# Side-chain swaps in a minibinder against ferredoxin

A cysteine, flanked by an aspartate and a pair of alanines, lay at the heart of the site on ferredoxin that a 70-residue helical minibinder was modelled to cover.

Target sequence: MTYVIVDACVDVKDKACIDECPVDCIYEGARMLYINPDECVDCAACEPVCPVDAIYFDQNVPEELSQYTQYNIDFFEELGSPGGASRLGVLDHDPTPIKSIPTRESD

Starting binder: DMSDEQRKRFTREFKGYINENMGDFRKEFHEAFKKDKSDEVRKEFREEMRERIKKLVDDFEERFREELND

A model of the two together, with the target as the first chain:
């Protein structure tokens, strides 16, 4: 079980969730943030702090957004489990479906 | 600090510790948050989560580090 960051994070990347993660498992891609499911400890601390409500317990992810569970996995395909996001900074990639999302301005 | 094997063990054991000690609170959070997503509720849960998690992290890391030094 894990937490999942979904489409609301794209081009927002507020990062309040990173400050709350006790195991530093929230990584920064080019367009959104990603939670490493092999490092997450299910504490829920990241969920209430996201101002766009982009973070869900994996069992609570809306069905229409269920592909984001796999995107959070896919982000780490080559990285594996680095054991901490702060040492890596911004990683200049995203899963291909995320790259294809049109850019939009926040309201 | 830790090897990859030690990190995997830490995560597995810490996840169990979190579920034992915060599972009921997490359920209460999810139930409350469905009903009220105001900034006031978010702040209250963030503050309580910080306190609970800090205590559990400190306790678990001390225990786990002692096991590594055996």
């Amino acid at each position: 079980m894990t937490y999942v960051i979904v489409d609301a994070c794209v081009d927002v990347k507020d990062k309040a969730c990173i400050d709350e993660c006790p195991v530093d498992c929230i990584y920064e891609g080019a367009r959104m943030l990603y939670i490493n499911p092999d490092e997450c400890v299910d504490c829920a601390a990241c969920e209430p702090v996201c101002p766009v409500d982009a973070i869900y317990f994996d069992q609570n992810v809306p069905e229409e957004l269920s592909q984001y569970t796999q995107y959070n996995i896919d982000f780490f395909e080559e990285l594996g489990s680095p054991g901490g996001a702060s040492r890596l900074g911004v990683l200049d990639h995203d899963p291909t479906p995320i790259k294809s999302i049109p850019t939009r301005e926040s309201d | 600090d830790m090897s990859d094997e030690q990190r995997k063990r830490f995560t597995r054991e810490f996840k169990g510790y979190i579920n034992e000690n915060m599972g009921d609170f997490r359920k209460e959070f999810h139930e409350a948050f469905k009903k009220d997503k105001s900034d006031e509720v978010r702040k209250e849960f963030r503050e309580e989560m910080r306190e609970r998690i800090k205590k559990l992290v400190d306790d678990f890391e001390e225990r786990f580090r002692e096991e590594l030094n055996d």

Around this cysteine, Cys43, the target offered prolines, valines and alanines interspersed with acidic side chains. All structures and binding effects here were model predictions, and experiments might show otherwise. Each candidate was made from the best design so far, called the parent, and its swaps were carried forward only if it outperformed that parent.

## 1. Positions 18 and 42

The first candidate carried valine in place of Ile18, which had rested against target Cys43, and phenylalanine in place of Arg42, which had hydrogen-bonded to the target backbone at Pro48 and Cys50 and formed a salt bridge with Asp53. Under these swaps, the interface was predicted to become far weaker. No reliable binding pose emerged. Phenylalanine cannot reproduce arginine's polar bonds, although the shorter valine may also have contributed.

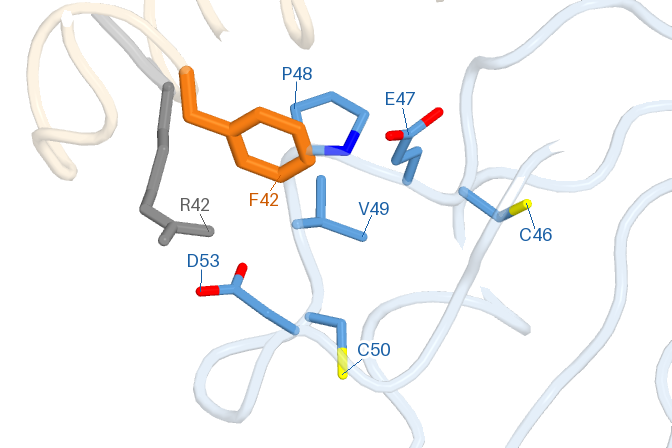
Phenylalanine (orange) in place of Arg42 (gray), overlaid on the parent's pose near target Pro48, Cys50 and Asp53 (blue). Each close-up shows one of several predicted models, with close polar atoms joined by dashes; only those that persist from model to model count as bonds in the text.

## 2. Positions 14, 18 and 42

This candidate had isoleucine in place of Phe14, tyrosine in place of Ile18 and methionine in place of Arg42. Phe14 had covered target Val23 and Val41, while the other two made the contacts described above. Next to the parent, the variant was predicted to bind far worse. It could not be placed with confidence, and either the reshaped nonpolar contacts or the missing charge could have been responsible.

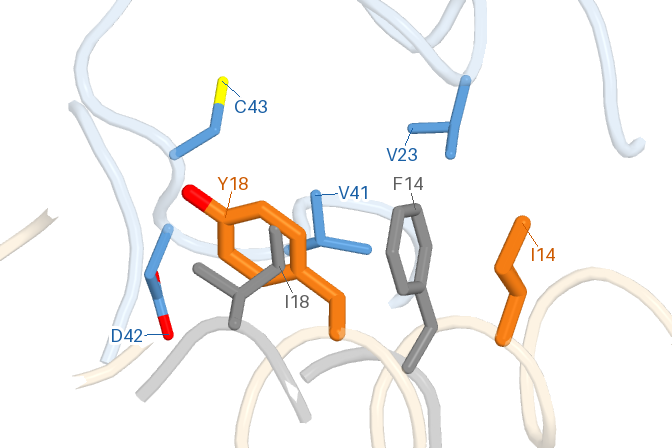
Tyrosine in place of Ile18 and isoleucine in place of Phe14, with target Val23, Val41 and Cys43.

## 3. Positions 19, 29 and 30

The first helix received tyrosine in place of Asn19, isoleucine in place of Phe29 and tyrosine in place of His30. Asn19 had grazed target Asp42, and Phe29 had lain across target Ala44, Glu47 and Pro48. His30 had hydrogen-bonded to target Tyr3 and Glu47 while touching Phe57.

In the modelled complex, the combination reduced affinity. Tyr19 reached target Met1 and Tyr30 met target Asn60, but Ile29 found no lasting partner and binder Met49 lost target Pro48. The new contacts apparently failed to repay the lost packing and hydrogen bonds.

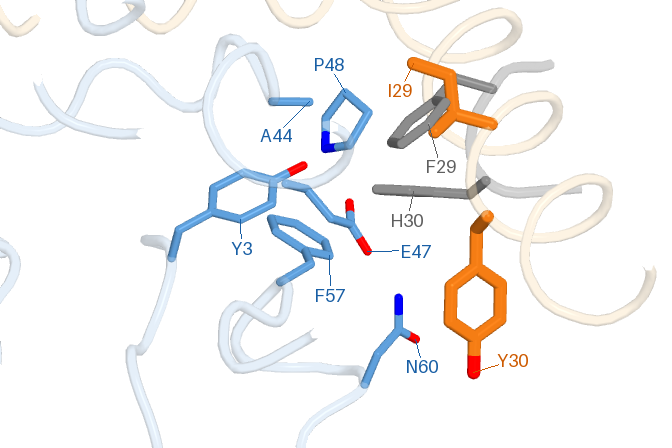
Tyrosine in place of His30 and isoleucine in place of Phe29, with target Tyr3, Glu47, Pro48 and Asn60.

## 4. Position 30

Phenylalanine in place of His30, the partner of target Tyr3, Glu47 and Phe57, was the only swap. It rendered the binder less sticky toward the target in the prediction. The new ring touched target Tyr3 and Ala44 without hydrogen bonding, and binder Arg26, Phe29 and Phe33 each lost some packing. Histidine's ring nitrogens therefore seemed to supply something that aromatic bulk could not.

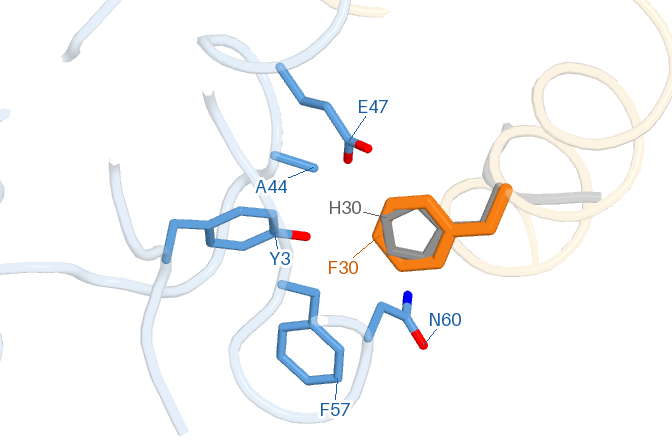
Phenylalanine in place of His30, with target Tyr3, Ala44, Glu47 and Phe57.

## 5. Positions 15, 33 and 50

Here the binder had methionine in place of Lys15, leucine in place of Phe33 and lysine in place of Arg50. Lys15 had paired with target Asp42, touched Val41 and hydrogen-bonded to the backbone of Met1. Phe33 had leaned on target Glu47 and Pro48, and Arg50 had formed a salt bridge with target Glu20.

Against the parent, this candidate lost heavily on predicted binding. Its pose was uncertain. Removing a positive charge beside an aspartate was one plausible cost, inseparable from the other swaps.

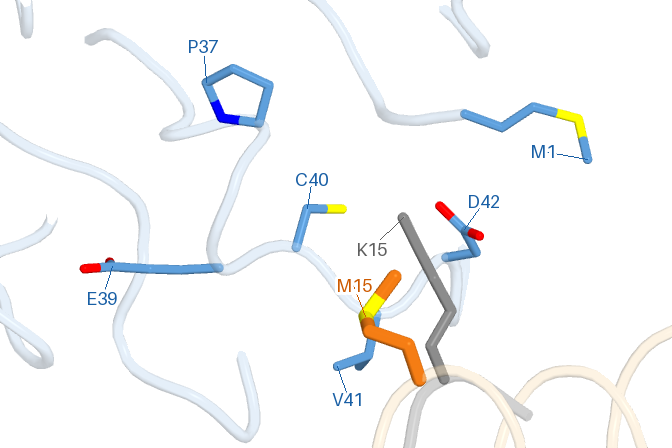
Methionine in place of Lys15, overlaid on the parent's pose near target Met1, Val41 and Asp42.

## 6. Positions 26 and 42

Lysine in place of Arg26 accompanied glutamine in place of Arg42. Arg26 had touched target Asp42 and Ala44, and both arginines had donated hydrogen bonds to the target backbone. Under this pair, the computed interface became far weaker. No dependable pose was found, perhaps because neither replacement matches the reach and hydrogen-bonding capacity of arginine's guanidinium group.

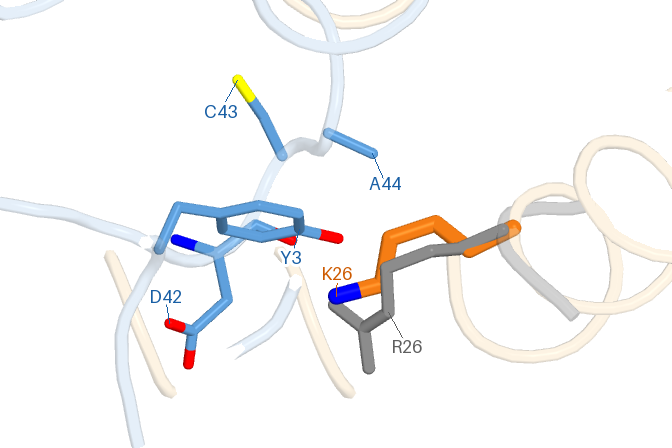
Lysine in place of Arg26, overlaid on the parent's pose near target Asp42, Cys43 and Ala44.

## 7. Positions 2 and 57

The swaps were leucine in place of Met2, which had no persistent target contact, and phenylalanine in place of Val57, which had brushed target Pro22. Compared with the parent, the candidate was predicted to bind better, and it became the new parent. Neither position gained contact. Elsewhere, binder Asn19 acquired a hydrogen bond to target Asp42 and binder Ile53 lost target Ala45, suggesting an indirect effect on how the helices sat.

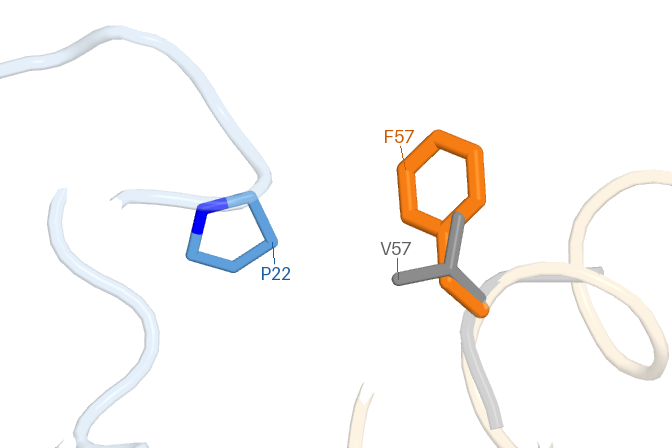
Phenylalanine in place of Val57, with target Pro22.

## 8. Positions 11, 59 and 60

This candidate combined isoleucine in place of Thr11, glutamate in place of Asp59 and histidine in place of Phe60. Only Thr11 had steadily touched the target, at Glu39. The set enhanced affinity in the modelled complex and was carried forward. Ile11 kept that contact, and the other two still made none. Binder Phe14 gained target Pro22, while binder Arg50 kept only its salt bridge to target Glu20. A more nonpolar neighbour may have helped Phe14, although no swap was isolated.

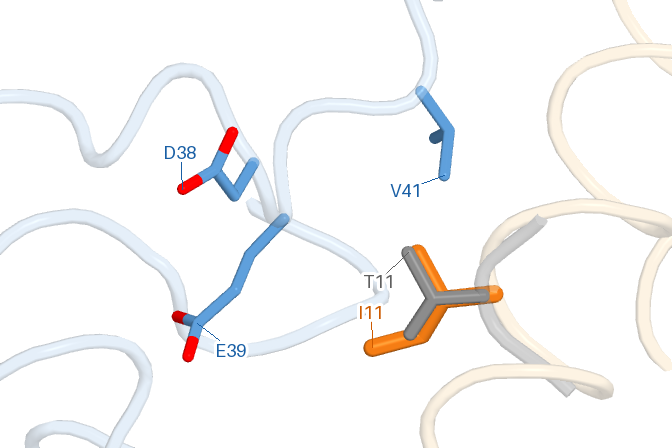
Isoleucine in place of Thr11, with target Asp38, Glu39 and Val41.

## 9. Position 29

Histidine in place of Phe29 altered the ring that had spanned target Ala44, Glu47 and Pro48. The swap was predicted to leave the binder far less sticky. His29 hydrogen-bonded to target Glu47 and retained Pro48 but not Ala44, while binder Arg46 gained a salt bridge to target Glu20. Polar bonds seemed a poor substitute for broad nonpolar packing here.

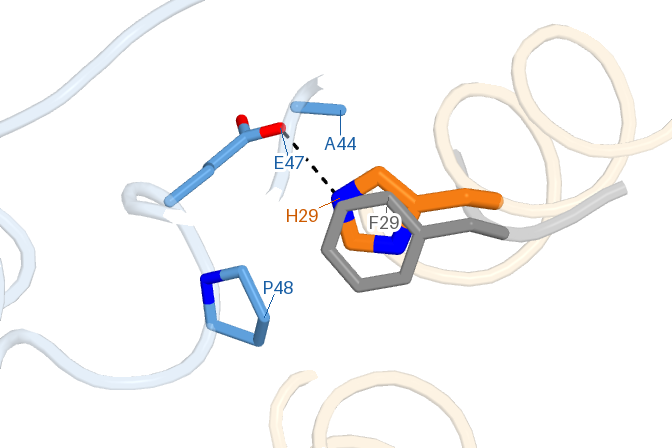
Histidine in place of Phe29, with target Ala44, Glu47 and Pro48.

## 10. Position 70

Glutamine in place of Asp70 changed the binder's C-terminal residue, which had no stable contact with the target. The candidate won against the parent on predicted binding and succeeded it. The contacts did not explain this, since Gln70 made none either. Shedding a negative charge may have eased long-range repulsion from the acidic target.

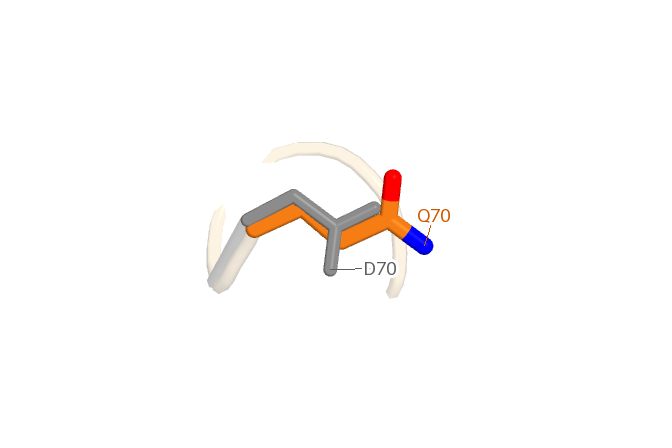
Glutamine in place of Asp70, with no target residue near enough to draw.

## 11. Positions 22 and 29

Tyrosine in place of Met22, which had skimmed target Cys43, came with valine in place of Phe29, which had covered target Ala44, Glu47 and Pro48. With these swaps, the interface was predicted to become much weaker. Tyr22 packed against target Cys43 and hydrogen-bonded to its backbone, but Val29 held no steady contact. Losing the ring probably outweighed the tyrosine's additions.

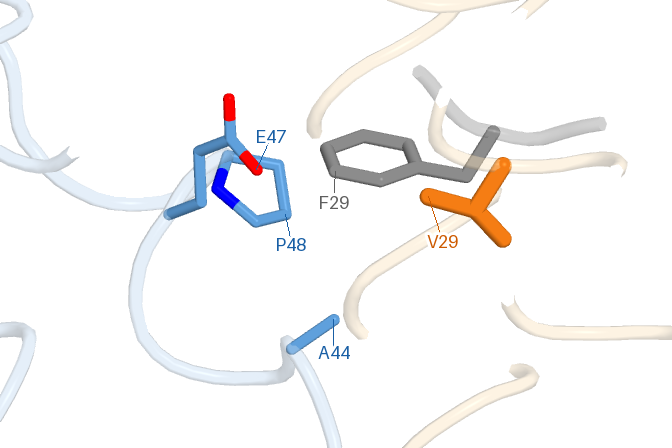
Valine in place of Phe29, with target Ala44, Glu47 and Pro48.

## 12. Positions 14 and 50

The binder took aspartate in place of Phe14, by then seated on target Pro22, Val23 and Val41, and glutamine in place of Arg50, the partner of target Glu20. Beside the parent, it was computed to bind far worse. No trustworthy pose remained. A carboxylate would be expected to suit that nonpolar patch poorly, and glutamine could not preserve the salt bridge.

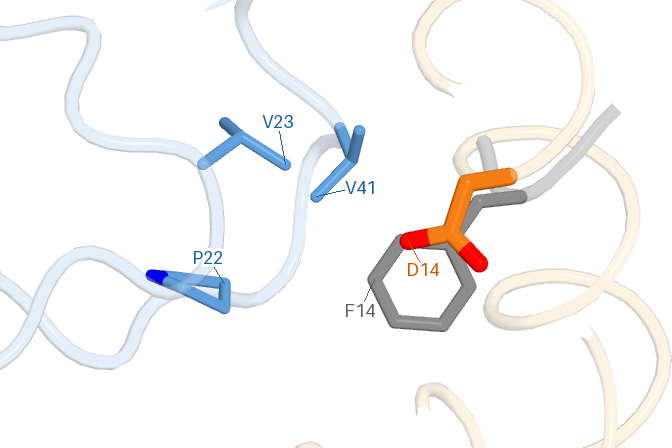
Aspartate in place of Phe14, overlaid on the parent's pose near target Pro22, Val23 and Val41.

## 13. Position 29

Leucine in place of Phe29 put an aliphatic side chain where the ring had met target Ala44, Glu47 and Pro48. For the modelled complex, this was a strongly affinity-reducing change. Leu29 retained only target Pro48, which binder Met49 lost, and packing gained along the second helix did not compensate. Hydrophobicity alone appeared insufficient without the ring's broad, flat face.

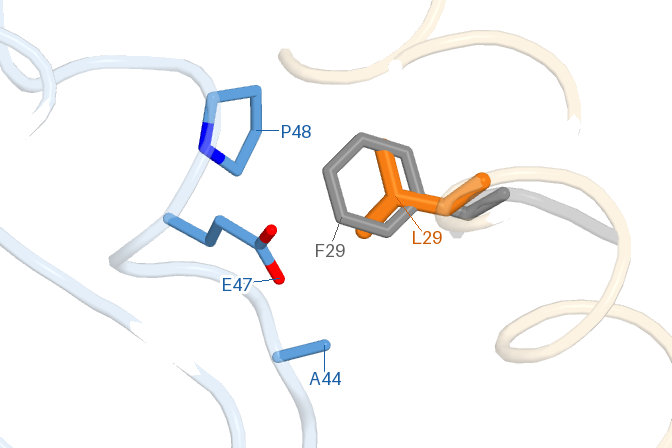
Leucine in place of Phe29, with target Ala44, Glu47 and Pro48.

## 14. Position 53

Valine in place of Ile53 shortened a side chain lying against target Pro22 and Cys43. It made the binder less sticky in the prediction. Val53 kept both partners, while packing against target Glu20 passed from binder Arg46 to Arg50. These contacts offered no clear explanation, though valine may have filled the space less snugly.

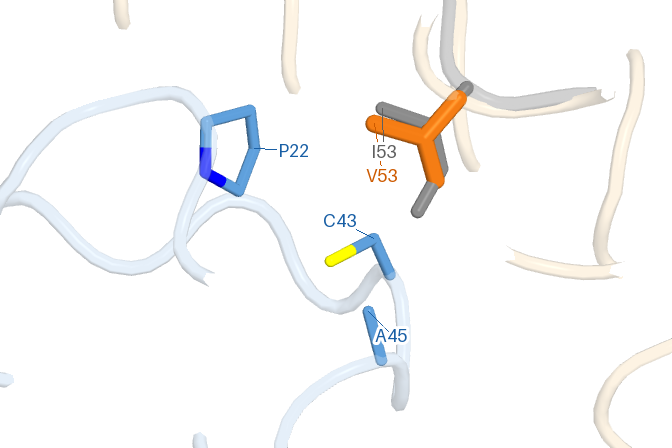
Valine in place of Ile53, with target Pro22, Cys43 and Ala45.

## 15. Positions 14, 15 and 30

This candidate had leucine in place of Phe14, arginine in place of Lys15 and serine in place of His30. On the target, the old residues had respectively engaged the patch around Val23, the charge of Asp42, and Tyr3 with Glu47. The candidate lost to the parent on computed binding.

Leu14 kept only target Val41, and Ser30 hydrogen-bonded to target Asn60 instead of histidine's partners. Arg15 bonded to the target backbone at Asp38 and Cys40 but lacked the salt bridge. Any of these changes could have mattered.

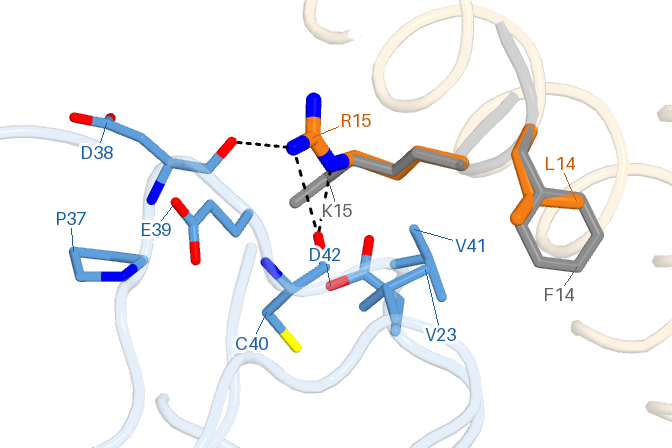
Arginine in place of Lys15 and leucine in place of Phe14, with target Asp38, Cys40, Val41 and Asp42.

## 16. Positions 29, 33 and 46

Valine in place of Phe29 was joined by tyrosine in place of Phe33 and leucine in place of Arg46. Both rings had touched target Glu47 and Pro48, and Arg46 had lain against target Glu20 and Val49. Under these swaps, the modelled interface became far weaker. Val29 disengaged, Tyr33 kept only target Pro48, and Leu46 only target Val49. Binder Arg42 also lost its bond to target Cys50. The earlier single swaps made position 29 a likely contributor.

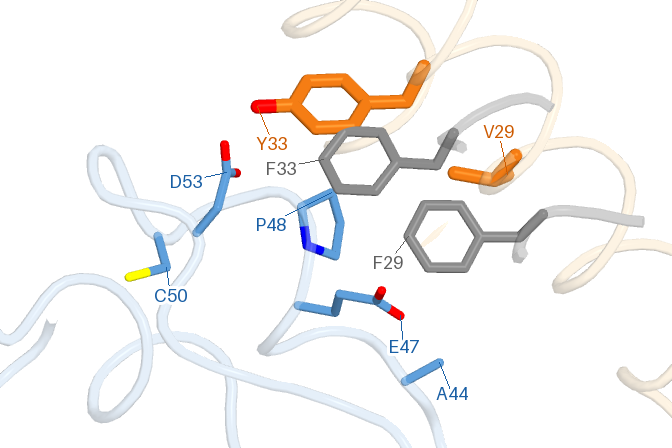
Tyrosine in place of Phe33 and valine in place of Phe29, with target Ala44, Glu47, Pro48 and Cys50.

## 17. Position 7

Isoleucine was tried in place of Arg7, which had formed a salt bridge with target Glu39, hydrogen-bonded to Ser81 and touched Gly83. The variant was predicted to bind about as well as the parent, which was retained. Ile7 merely grazed target Gly83, while binder Ile11 gained target Val23. The arginine's bonds may have been worth little in competition with water, or the new packing may have offset their loss.

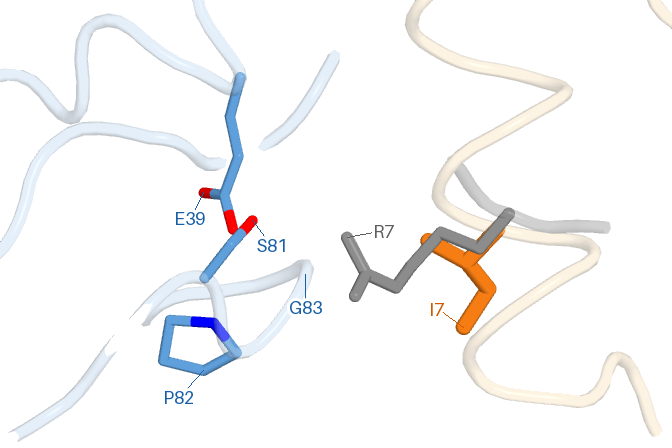
Isoleucine in place of Arg7, with target Glu39, Ser81 and Gly83.

## The resulting design and the target's preferences

The best design overall was candidate 10: DLSDEQRKRFIREFKGYINENMGDFRKEFHEAFKKDKSDEVRKEFREEMRERIKKLFDEHEERFREELNQ

It carried Leu2, Ile11, Phe57, Glu59, His60 and Gln70, had a confidently modelled interface, and was predicted to bind far better than the starting binder.

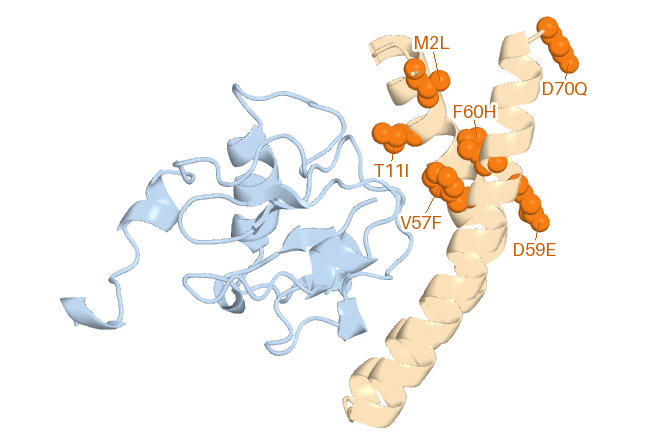
The final complex, with the target pale blue, the binder pale orange and side chains that differ from the start as orange spheres.

The predictions favored preserving the central contacts, with gains arising at or beyond the edge of the interface. Single swaps gave the clearest evidence. Binder position 29 preferred phenylalanine over target Ala44, Glu47 and Pro48. Position 30 preferred histidine, able to hydrogen-bond to target Tyr3 and Glu47, and position 53 preferred isoleucine to valine against target Pro22 and Cys43. Neutral glutamine outperformed aspartate at position 70, whereas position 7 tolerated the loss of its arginine.

Less directly, combined swaps supported keeping binder Phe14 and Ile18 on the target's nonpolar surface around Val41, and binder Phe33 on target Glu47 and Pro48. They also supported the binder's basic Lys15, Arg26, Arg42 and Arg50, which faced target carboxylates or backbone carbonyls. Overall, the predictions favored large nonpolar side chains bordered by positive charges, and disfavored shrinking those side chains, removing those charges or trading the Phe29 ring for an extra polar bond.